# An antibody Fv against a Listeria transposon-transfer assisting family protein

An isoleucine at the end of a short helical stretch marks this site on a transposon-transfer assisting family protein from Listeria. The starting antibody Fv covered its side chain with CDR-H3 and hydrogen-bonded to its backbone from CDR-H2. All structures and binding effects described here are model predictions, not experimental findings.

Target sequence, possibly one domain of the protein: MNLFTIEEQHLICIFDTFTRAHLLTDMRICLPYIENNELKSIMLDVIKKIEMIDDGIFDVLPLDFANYYNKEME

Starting design: VH: EVQLVQSGAEVKKPGESLRISCKGSGYTFINPYMTWVRQMPGKGLEWMGRINLNYSVANYSPSFQGHVTISADKSISTAYLQWSSLKASDTAMYYCARIFPLIRDNGNYWGQGTLVTVSS VL: DIQMTQSPSSLSASVGDRVTITCRASQSISSLLNWYQQKPGKAPKLLIYAASSLQSGVPSRFSGSGSGTDFTLTISSLQPEDFATYYCQQLYSAPRLTFGQGTKVEIK

Modelled complex:
């Protein structure tokens, strides 16, 4: 069972996913400034899913799709 | 009004160090990222990397990893691009920009550019 | 890295012509694509964001279309101030937010 839809994965890839708290903070800051209502709804769903897991689970999720071929993240 | 003001042009020799800056003013903190872009003479735009201004965490294009350092001083709304040892191939125009796809101001604010010339 | 390939690399056109520039991504980027205009010695100027959304203050003769891998910038009636180089940029895959190589639009 995939936790995130393809559209949700695309949104997650936009952000740094270093920690759950940082990701949630950056998403929440941006949310009021998203003009597209459909995109805002997708973002709300992502935020809810991430809120429902703890930091331990978050740290082992493969959320960093764009960077998995890079040697290091900074 | 949002503005990005970059430090002035630089003329350097190979092997010298350099740090250039990009200072933001106005409404720059909603977008968490500051991006650096290189443009070599007569060439296209190259994404170098970005820094998350909230946490001072930088990410780099593989082509620039290990060659440049991107940093920030959040207290003065300033991002930096730094070389420990310049090469002649670093001769280029360098831009900072506020690029983040989800909000209205995405890609709309660019610094004026900093020309870096590295020659013997 | 997601490669962005623009076509053509350059073109010559007359004032009043319809101009079409394409950008192809090596994998799906949804609609996370910007188009920029750049004139010599100036910073790039955003024209289109989210593939098809016109930036405030940009003339309506500019339009963008596409999603997935194939994207198009159209200038419906070329004006003298439109002679410039145009770039696409994918915004899907941080940290590698790659640009296309550019399309130079010249006067015929």
């Amino acid at each position: 069972m995939n936790l995130f839809t393809i559209e949700e994965q695309h949104l997650i890839c936009i952000f740094d996913t270093f920690t759950r708290a940082h990701l949630l903070t950056d998403m929440r800051i941006c949310l009021p400034y998203i003009e597209n209502n459909e995109l805002k709804s997708i973002m709300l769903d992502v935020i809810k899913k991430i809120e429902m897991i703890d930091d331990g689970i978050f740290d082992v999720l493969p959320l960093d799709f764009a960077n998995y071929y890079n040697k290091e993240m900074e | 009004e949002v503005q990005l003001v970059q430090s002035g042009a630089e003329v350097k020799k190979p092997g010298e160090s350099l740090r250039i800056s990009c200072k933001g003013s106005g409404y720059t903190f909603i977008n968490p990222y500051m991006t650096w872009v290189r443009q070599m003479p007569g060439k296209g735009l190259e994404w170098m990397g970005r820094i998350n201004l909230n946490y001072s965490v930088a990410n780099y294009s593989p082509s620039f990893q290990g060659h440049v350092t991107i940093s920030a001083d959040k207290s003065i709304s300033t991002a930096y691009l730094q070389w420990s040892s310049l090469k002649a191939s670093d001769t280029a125009m360098y831009y900072c920009a506020r690029i983040f796809p989800l909000i209205r101001d995405n890609g709309n604010y660019w610094g004026q550019g900093t020309l870096v010339t590295v020659s013997s | 890295d997601i490669q962005m390939t623009q076509s053509p690399s350059s073109l010559s056109a007359s004032v009043g012509d319809r101009v079409t520039i394409t950008c192809r991504a090596s994998q799906s980027i949804s609609s996370l694509l910007n188009w920029y205009q750049q004139k010599p010695g100036k910073a790039p100027k955003l024209l289109i964001y989210a593939a098809s959304s016109l930036q405030s203050g940009v003339p309506s003769r500019f339009s963008g279309s596409g999603s997935g891998t194939d994207f198009t910038l159209t200038i419906s009636s070329l004006q003298p101030e439109d002679f410039a180089t145009y770039y696409c940029q994918q915004l899907y895959s941080a940290p590698r937010l790659t640009f296309g190589q550019g399309t130079k639009v010249e006067i015929k």

Antibody residues are marked VH or VL and numbered sequentially along each chain; unmarked residues belong to the target. The isoleucine is Ile14, which formed a hydrophobic patch with Leu11, Phe15 and Ile34. Nearby lay the acidic Asp16, Asp26 and Glu35.

## The CDR-H3 tip and its surroundings

In trial 1, VH Ala58His/Leu102Ser with VL Ser30His/Tyr49Lys was predicted to lower binding sharply. No reliable complex emerged. VH Leu102, in CDR-H3, had packed against the whole hydrophobic patch, which a small polar serine would cover poorly. The other positions had contributed less contact, but their effects could not be separated.

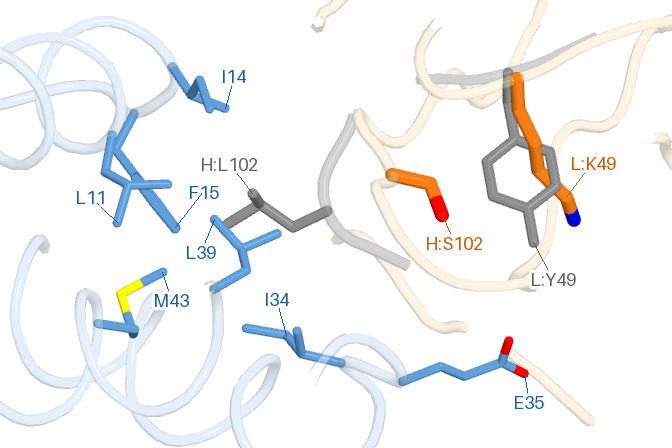
VH Leu102Ser and VL Tyr49Lys laid onto the earlier pose near Leu11, Ile14, Phe15 and Glu35, with old side chains gray, new ones orange and target residues blue. Throughout, dashed lines are the polar contacts of just the one model drawn; a bond that most other predictions lack is treated as absent in the text.

The VL Ser93Pro mutation of trial 2 was predicted to spare affinity for the target. Proline rested against Ala66, which this CDR-L3 serine had only grazed. The added contact brought no evident benefit and was not kept.

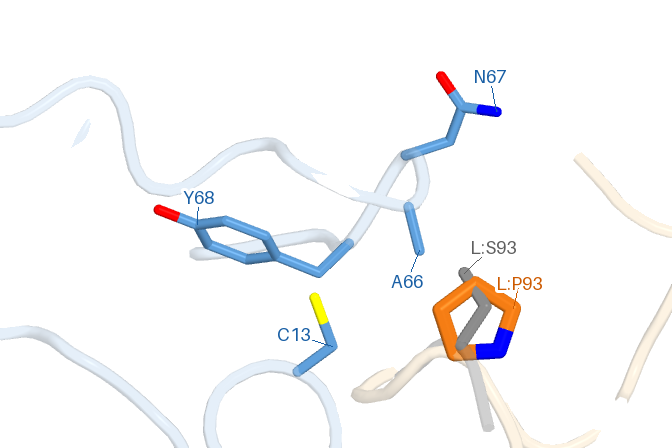
VL Ser93Pro beside Cys13 and Ala66.

In trial 3, the predicted effect of VH Arg104Ile with VL Pro95His, judged against the best design so far, was a reduction in binding. Histidine reached Ala66 from CDR-L3, but CDR-H3 lost its salt bridge to Glu35, and VH Asp105 now lay near that glutamate. Exchanging attraction for repulsion plausibly contributed.

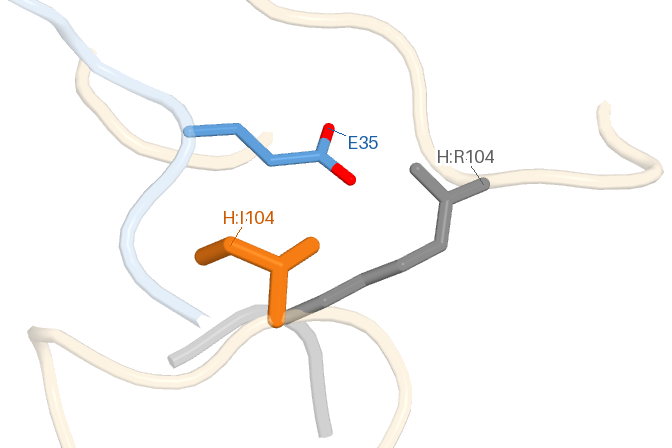
VH Arg104Ile near Glu35.

Trial 4 tested VH Leu102Phe alone, and here binding was predicted to fall. Phenylalanine retained Leu11 and Ile14 and reached Leu39, but gave up Phe15 and Ile34. Both side chains are hydrophobic, so the flat ring probably fitted the patch less well than branched leucine.

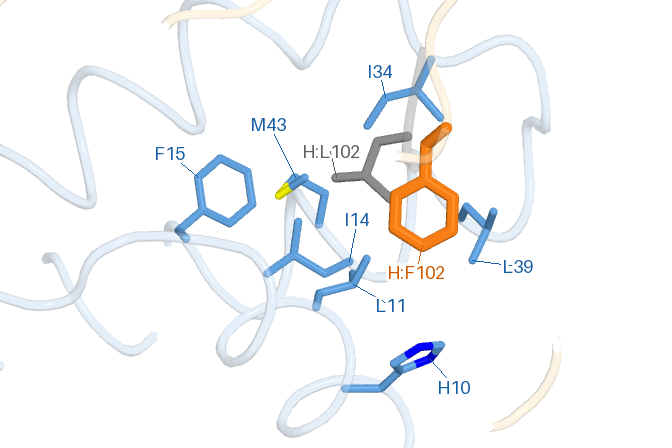
VH Leu102Phe among Leu11, Ile14, Phe15, Ile34 and Leu39.

The VH Arg50Asn/Asn54His/Tyr55His/Leu102Phe mutations of trial 5 were predicted to compromise affinity severely. The Fv could not be placed with confidence. Beyond the phenylalanine, CDR-H2 had changed where VH Arg50 bound Asp16 and the Ile14 backbone, VH Asn54 bonded to Asp26, and VH Tyr55 met His22. Disturbing these probably compounded the poorer hydrophobic fit.

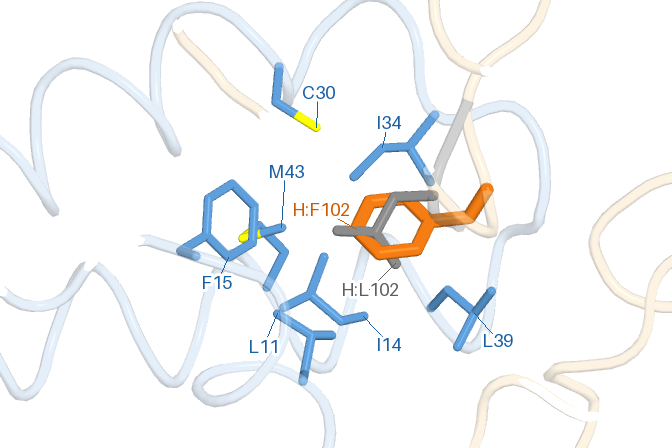
VH Leu102Phe with Leu11, Ile14, Phe15 and Ile34.

In trial 6, the predicted effect of VL Ala94Val was neutral. Like alanine, valine only brushed Cys13 and Ile14, adding a faint touch on Ala66. Extra bulk at this CDR-L3 position found little to pack against, and alanine stayed.

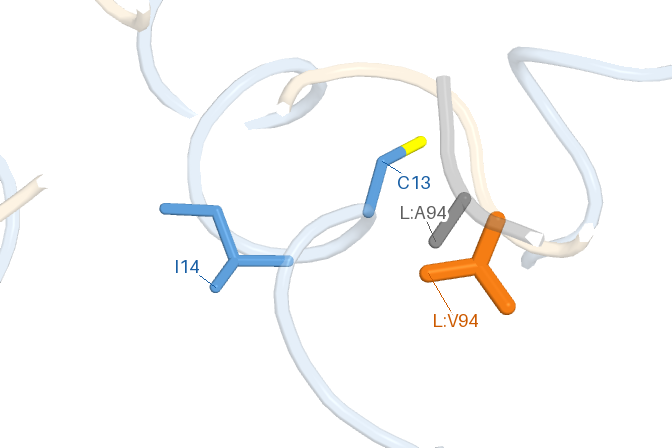
VL Ala94Val beside Cys13 and Ile14.

## CDR-H2 and the neighboring loops

In trial 7, VH Tyr27Trp/Asn54Leu/Ala58Tyr/Arg104Ile was predicted to lower binding greatly. The modelled arrangement was uncertain. The mutations removed polar groups that had engaged Tyr33 from CDR-H1, Asp26 from CDR-H2 and Glu35 from CDR-H3, while enlarging a residue with no steady contact. Their combined loss was a plausible cause.

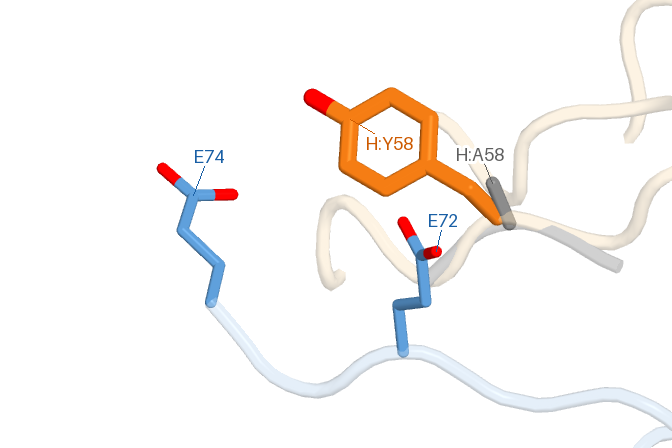
VH Ala58Tyr with Glu72 and Glu74.

The VH Val57Glu mutation of trial 8 was predicted to boost affinity for the target. Valine in CDR-H2 had scarcely reached Asp16, whereas glutamate packed against Phe18 and His22 and hydrogen-bonded to the histidine. VL Tyr92 also gained contact with Ala66. Greater reach and a hydrogen-bond acceptor apparently suited this spot, and the variant became the best design so far.

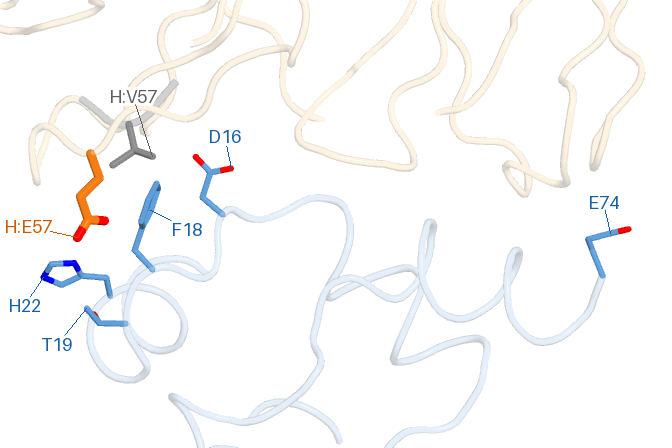
VH Val57Glu near Asp16, Phe18 and His22.

In trial 9, the predicted effect of VH Ile103Leu with VL Ser28Arg/Tyr92Gln/Ala94Gly was an improvement. Leucine in CDR-H3 settled against Cys30 and Tyr33, which isoleucine had by then only skimmed. Glutamine in CDR-L3 gave up packing on Cys13 and Ala66 but kept His10 and bonded to its backbone. Glycine preserved a backbone hydrogen bond to Cys13, arginine found no steady partner, and VL Leu32 gained contact with Ile14. No single mutation could be credited, and all four were carried forward.

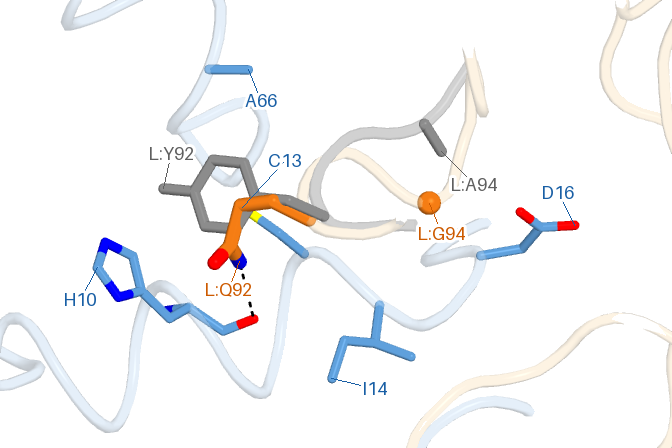
VL Tyr92Gln/Ala94Gly beside His10, Cys13, Ile14 and Ala66.

Trial 10 introduced VH Tyr55Arg/Glu57Thr, and here binding was predicted to drop steeply. Arginine formed a salt bridge with Asp26 but lost the tyrosine's packing on Thr25. The shorter threonine retained Phe18 but no longer reached His22, and VH Asn59 lost contact with Phe18. The new charge pair apparently could not offset these losses.

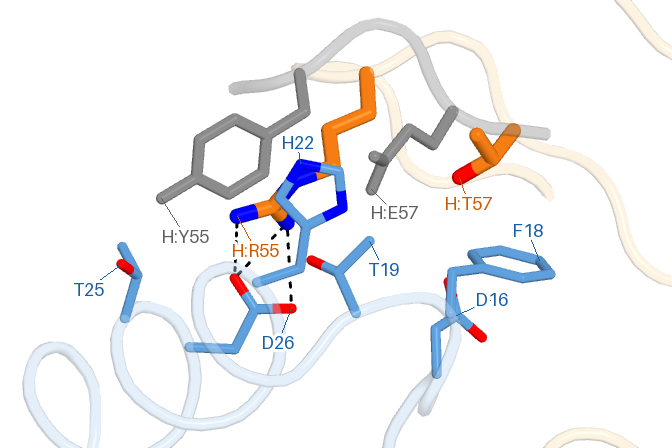
VH Tyr55Arg/Glu57Thr near Phe18, His22, Thr25 and Asp26.

The VH Ile30Val and VL Ser93Thr mutations of trial 11 were together predicted to leave affinity about the same. Valine in CDR-H1 kept Cys30 and Tyr33 and added Ile29, while threonine leaned on Ala66. These conservative changes seemed tolerated, but neither was adopted.

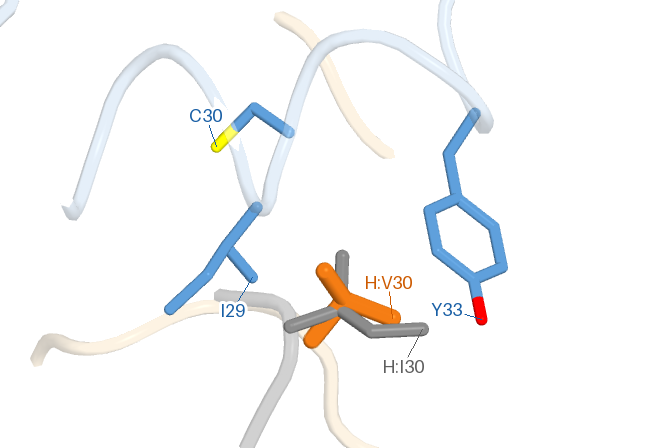
VH Ile30Val against Ile29, Cys30 and Tyr33.

In trial 12, the predicted effect of VH Tyr55Arg alone was a reduction in binding. Arginine hydrogen-bonded to His22 and paired with Asp26, yet again lost Thr25. An aromatic ring lying across the helix seemed more useful than these polar bonds. The decline was smaller than in trial 10, suggesting that removing VH Glu57 had added to that loss.

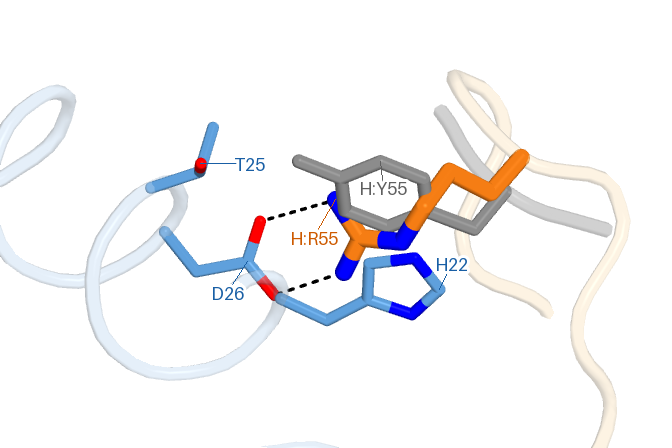
VH Tyr55Arg beside His22, Thr25 and Asp26.

## The light-chain loops and the heavy-chain core

In trial 13, VL Leu32Arg/Pro95Arg was predicted to raise binding. In CDR-L1, arginine preserved the leucine's packing on Ile14. In CDR-L3, proline had hardly met Cys13 and Asp16, whereas arginine lay against Asp16 and hydrogen-bonded to Thr17 and the Leu63 backbone. A long, positive hydrogen-bond donor plausibly suited these acidic loops, although neither mutation was tested alone. Both entered the best design so far.

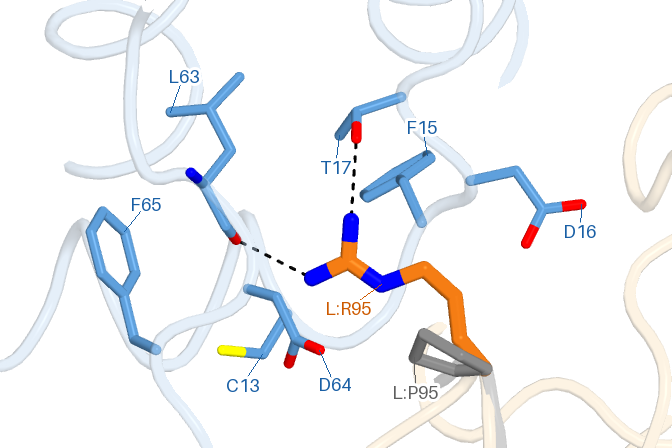
VL Pro95Arg near Asp16, Thr17 and Leu63.

The VH Arg50Tyr/Tyr55Gln/Ala58Arg and VL Gln92Trp mutations of trial 14 were predicted to compromise affinity heavily. No dependable binding mode was found. The set replaced the arginine paired with Asp16, the ring lying on His22 and Thr25, and the glutamine bonded to the His10 backbone. Any of these might have mattered, as might the new bulk near Phe18.

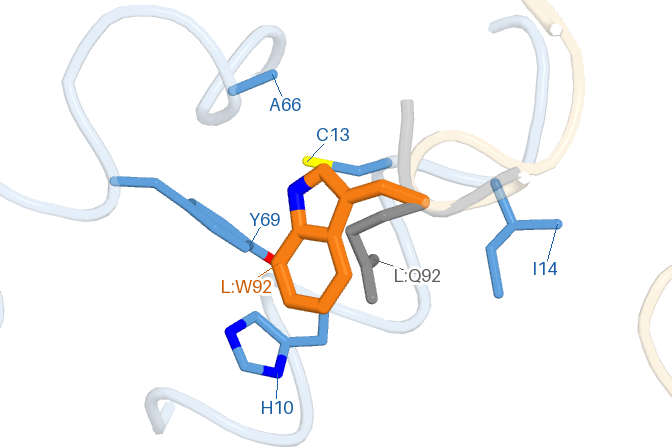
VL Gln92Trp laid onto the earlier pose beside His10, Cys13 and Ile14.

In trial 15, the predicted effect of VH Asn52Ser with VL Ser30Asp was weaker binding. Aspartate in CDR-L1 gained a hydrogen bond to His10, but serine in CDR-H2 lost the asparagine's bond to Asp26, probably for lack of reach. Neighboring contacts shifted too, with VH Tyr55 bonding to Thr25 and VH Ile30 leaving Ile29. The lost Asp26 bond may have outweighed the gains.

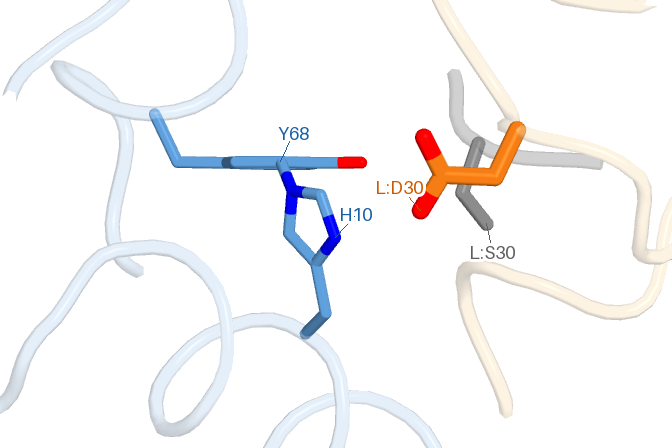
VL Ser30Asp near His10 and Tyr68.

Trial 16 tested VH Leu102Tyr, and here binding was predicted to fall sharply. Leucine had nestled among Leu11, Ile14, Phe15 and Leu39, while tyrosine merely grazed Ile34. VH Leu103 also lost Cys30, and new contacts from VH Phe100 and VH Arg104 did not compensate. As with phenylalanine, the ring probably fitted poorly, now with a hydroxyl that would be costly to bury.

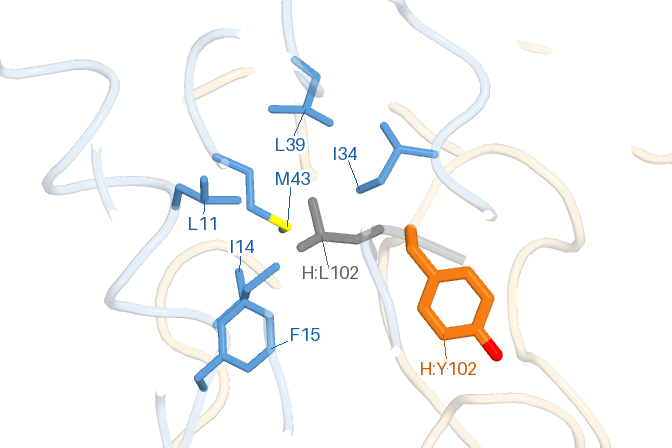
VH Leu102Tyr with Leu11, Ile14, Phe15, Ile34 and Leu39.

The VH Ile30Pro/Glu57Gly/Leu103Ile and VL Arg28Ser mutations of trial 17 were predicted to compromise affinity for the target. Proline and isoleucine both kept Tyr33 but lost Cys30, and proline also lost Ile29. Glycine gave up the packing and hydrogen bond at His22, while the VL change altered little. Thinner coverage of this helical face was a likely cause, though no mutation was isolated.

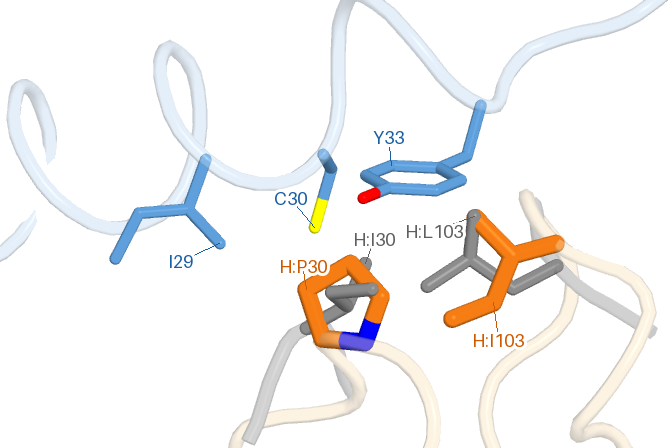
VH Ile30Pro/Leu103Ile beside Ile29, Cys30 and Tyr33.

In trial 18, the predicted effect of VL Gln27Arg/Arg32Pro, both in CDR-L1, was a reduction in binding. Glutamine had bonded to the Ala66 backbone and packed on Asn70, which arginine only brushed. Proline lost Ile14, although VL Leu91 picked up that contact, and VL Gln92 disengaged from His10. The pair appeared to loosen the light chain's hold.

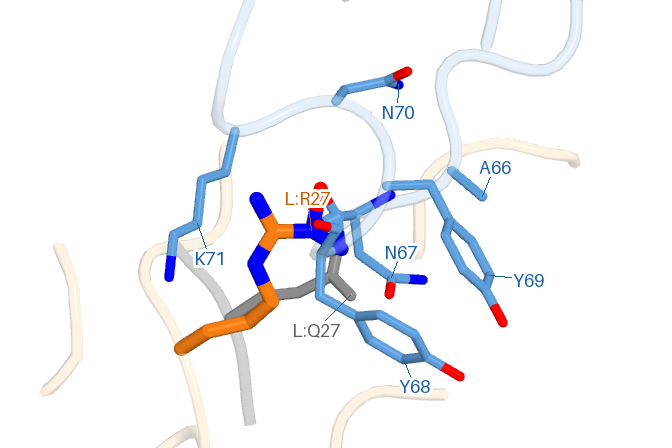
VL Gln27Arg near Ala66, Tyr69 and Asn70.

## The whole interface

The best design overall came from trial 13. It carried VH Val57Glu/Ile103Leu and VL Ser28Arg/Leu32Arg/Tyr92Gln/Ala94Gly/Pro95Arg, had a confidently modelled interface, and was predicted to bind far better than the starting Fv.

Final design: VH: EVQLVQSGAEVKKPGESLRISCKGSGYTFINPYMTWVRQMPGKGLEWMGRINLNYSEANYSPSFQGHVTISADKSISTAYLQWSSLKASDTAMYYCARIFPLLRDNGNYWGQGTLVTVSS VL: DIQMTQSPSSLSASVGDRVTITCRASQRISSRLNWYQQKPGKAPKLLIYAASSLQSGVPSRFSGSGSGTDFTLTISSLQPEDFATYYCQQLQSGRRLTFGQGTKVEIK

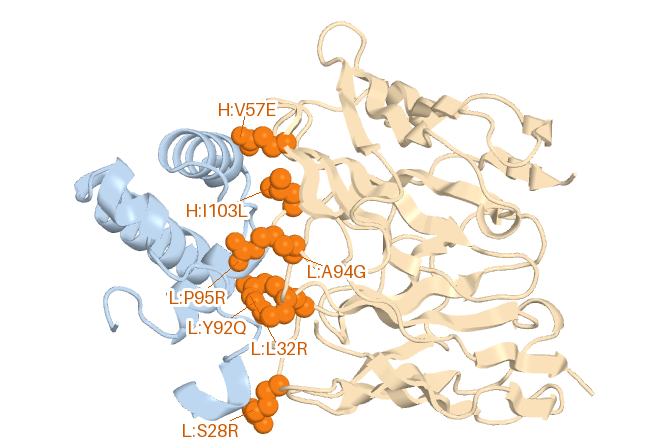
The final complex, with the target pale blue, the Fv pale orange and side chains that differ from the start as orange spheres.

The predictions favored a closely fitted hydrophobic center. VH Leu102 suited the patch of Leu11, Ile14, Phe15 and Leu39, supported by VH Phe100 and VH Pro101, while aliphatic side chains at VH 30 and VH 103 covered Cys30 and Tyr33. Beside them, the predictions favored an aromatic ring at VH 55 across His22 and Thr25, and glutamate at VH 57 reaching Phe18 and His22.

Around this center, the favored designs offered hydrogen-bond donors, although the evidence came from combined mutations. VH Arg50 engaged Asp16, VH Asn52 met Asp26, and VL Arg95 reached Thr17 and Leu63. Glutamines at VL 27 and VL 92 bonded to the target backbone. Small changes at VL 93 and VL 94 made little difference.

The predictions argued against aromatic rings at VH 102, trading the VH 55 ring for a salt bridge, and replacing several established polar partners at once.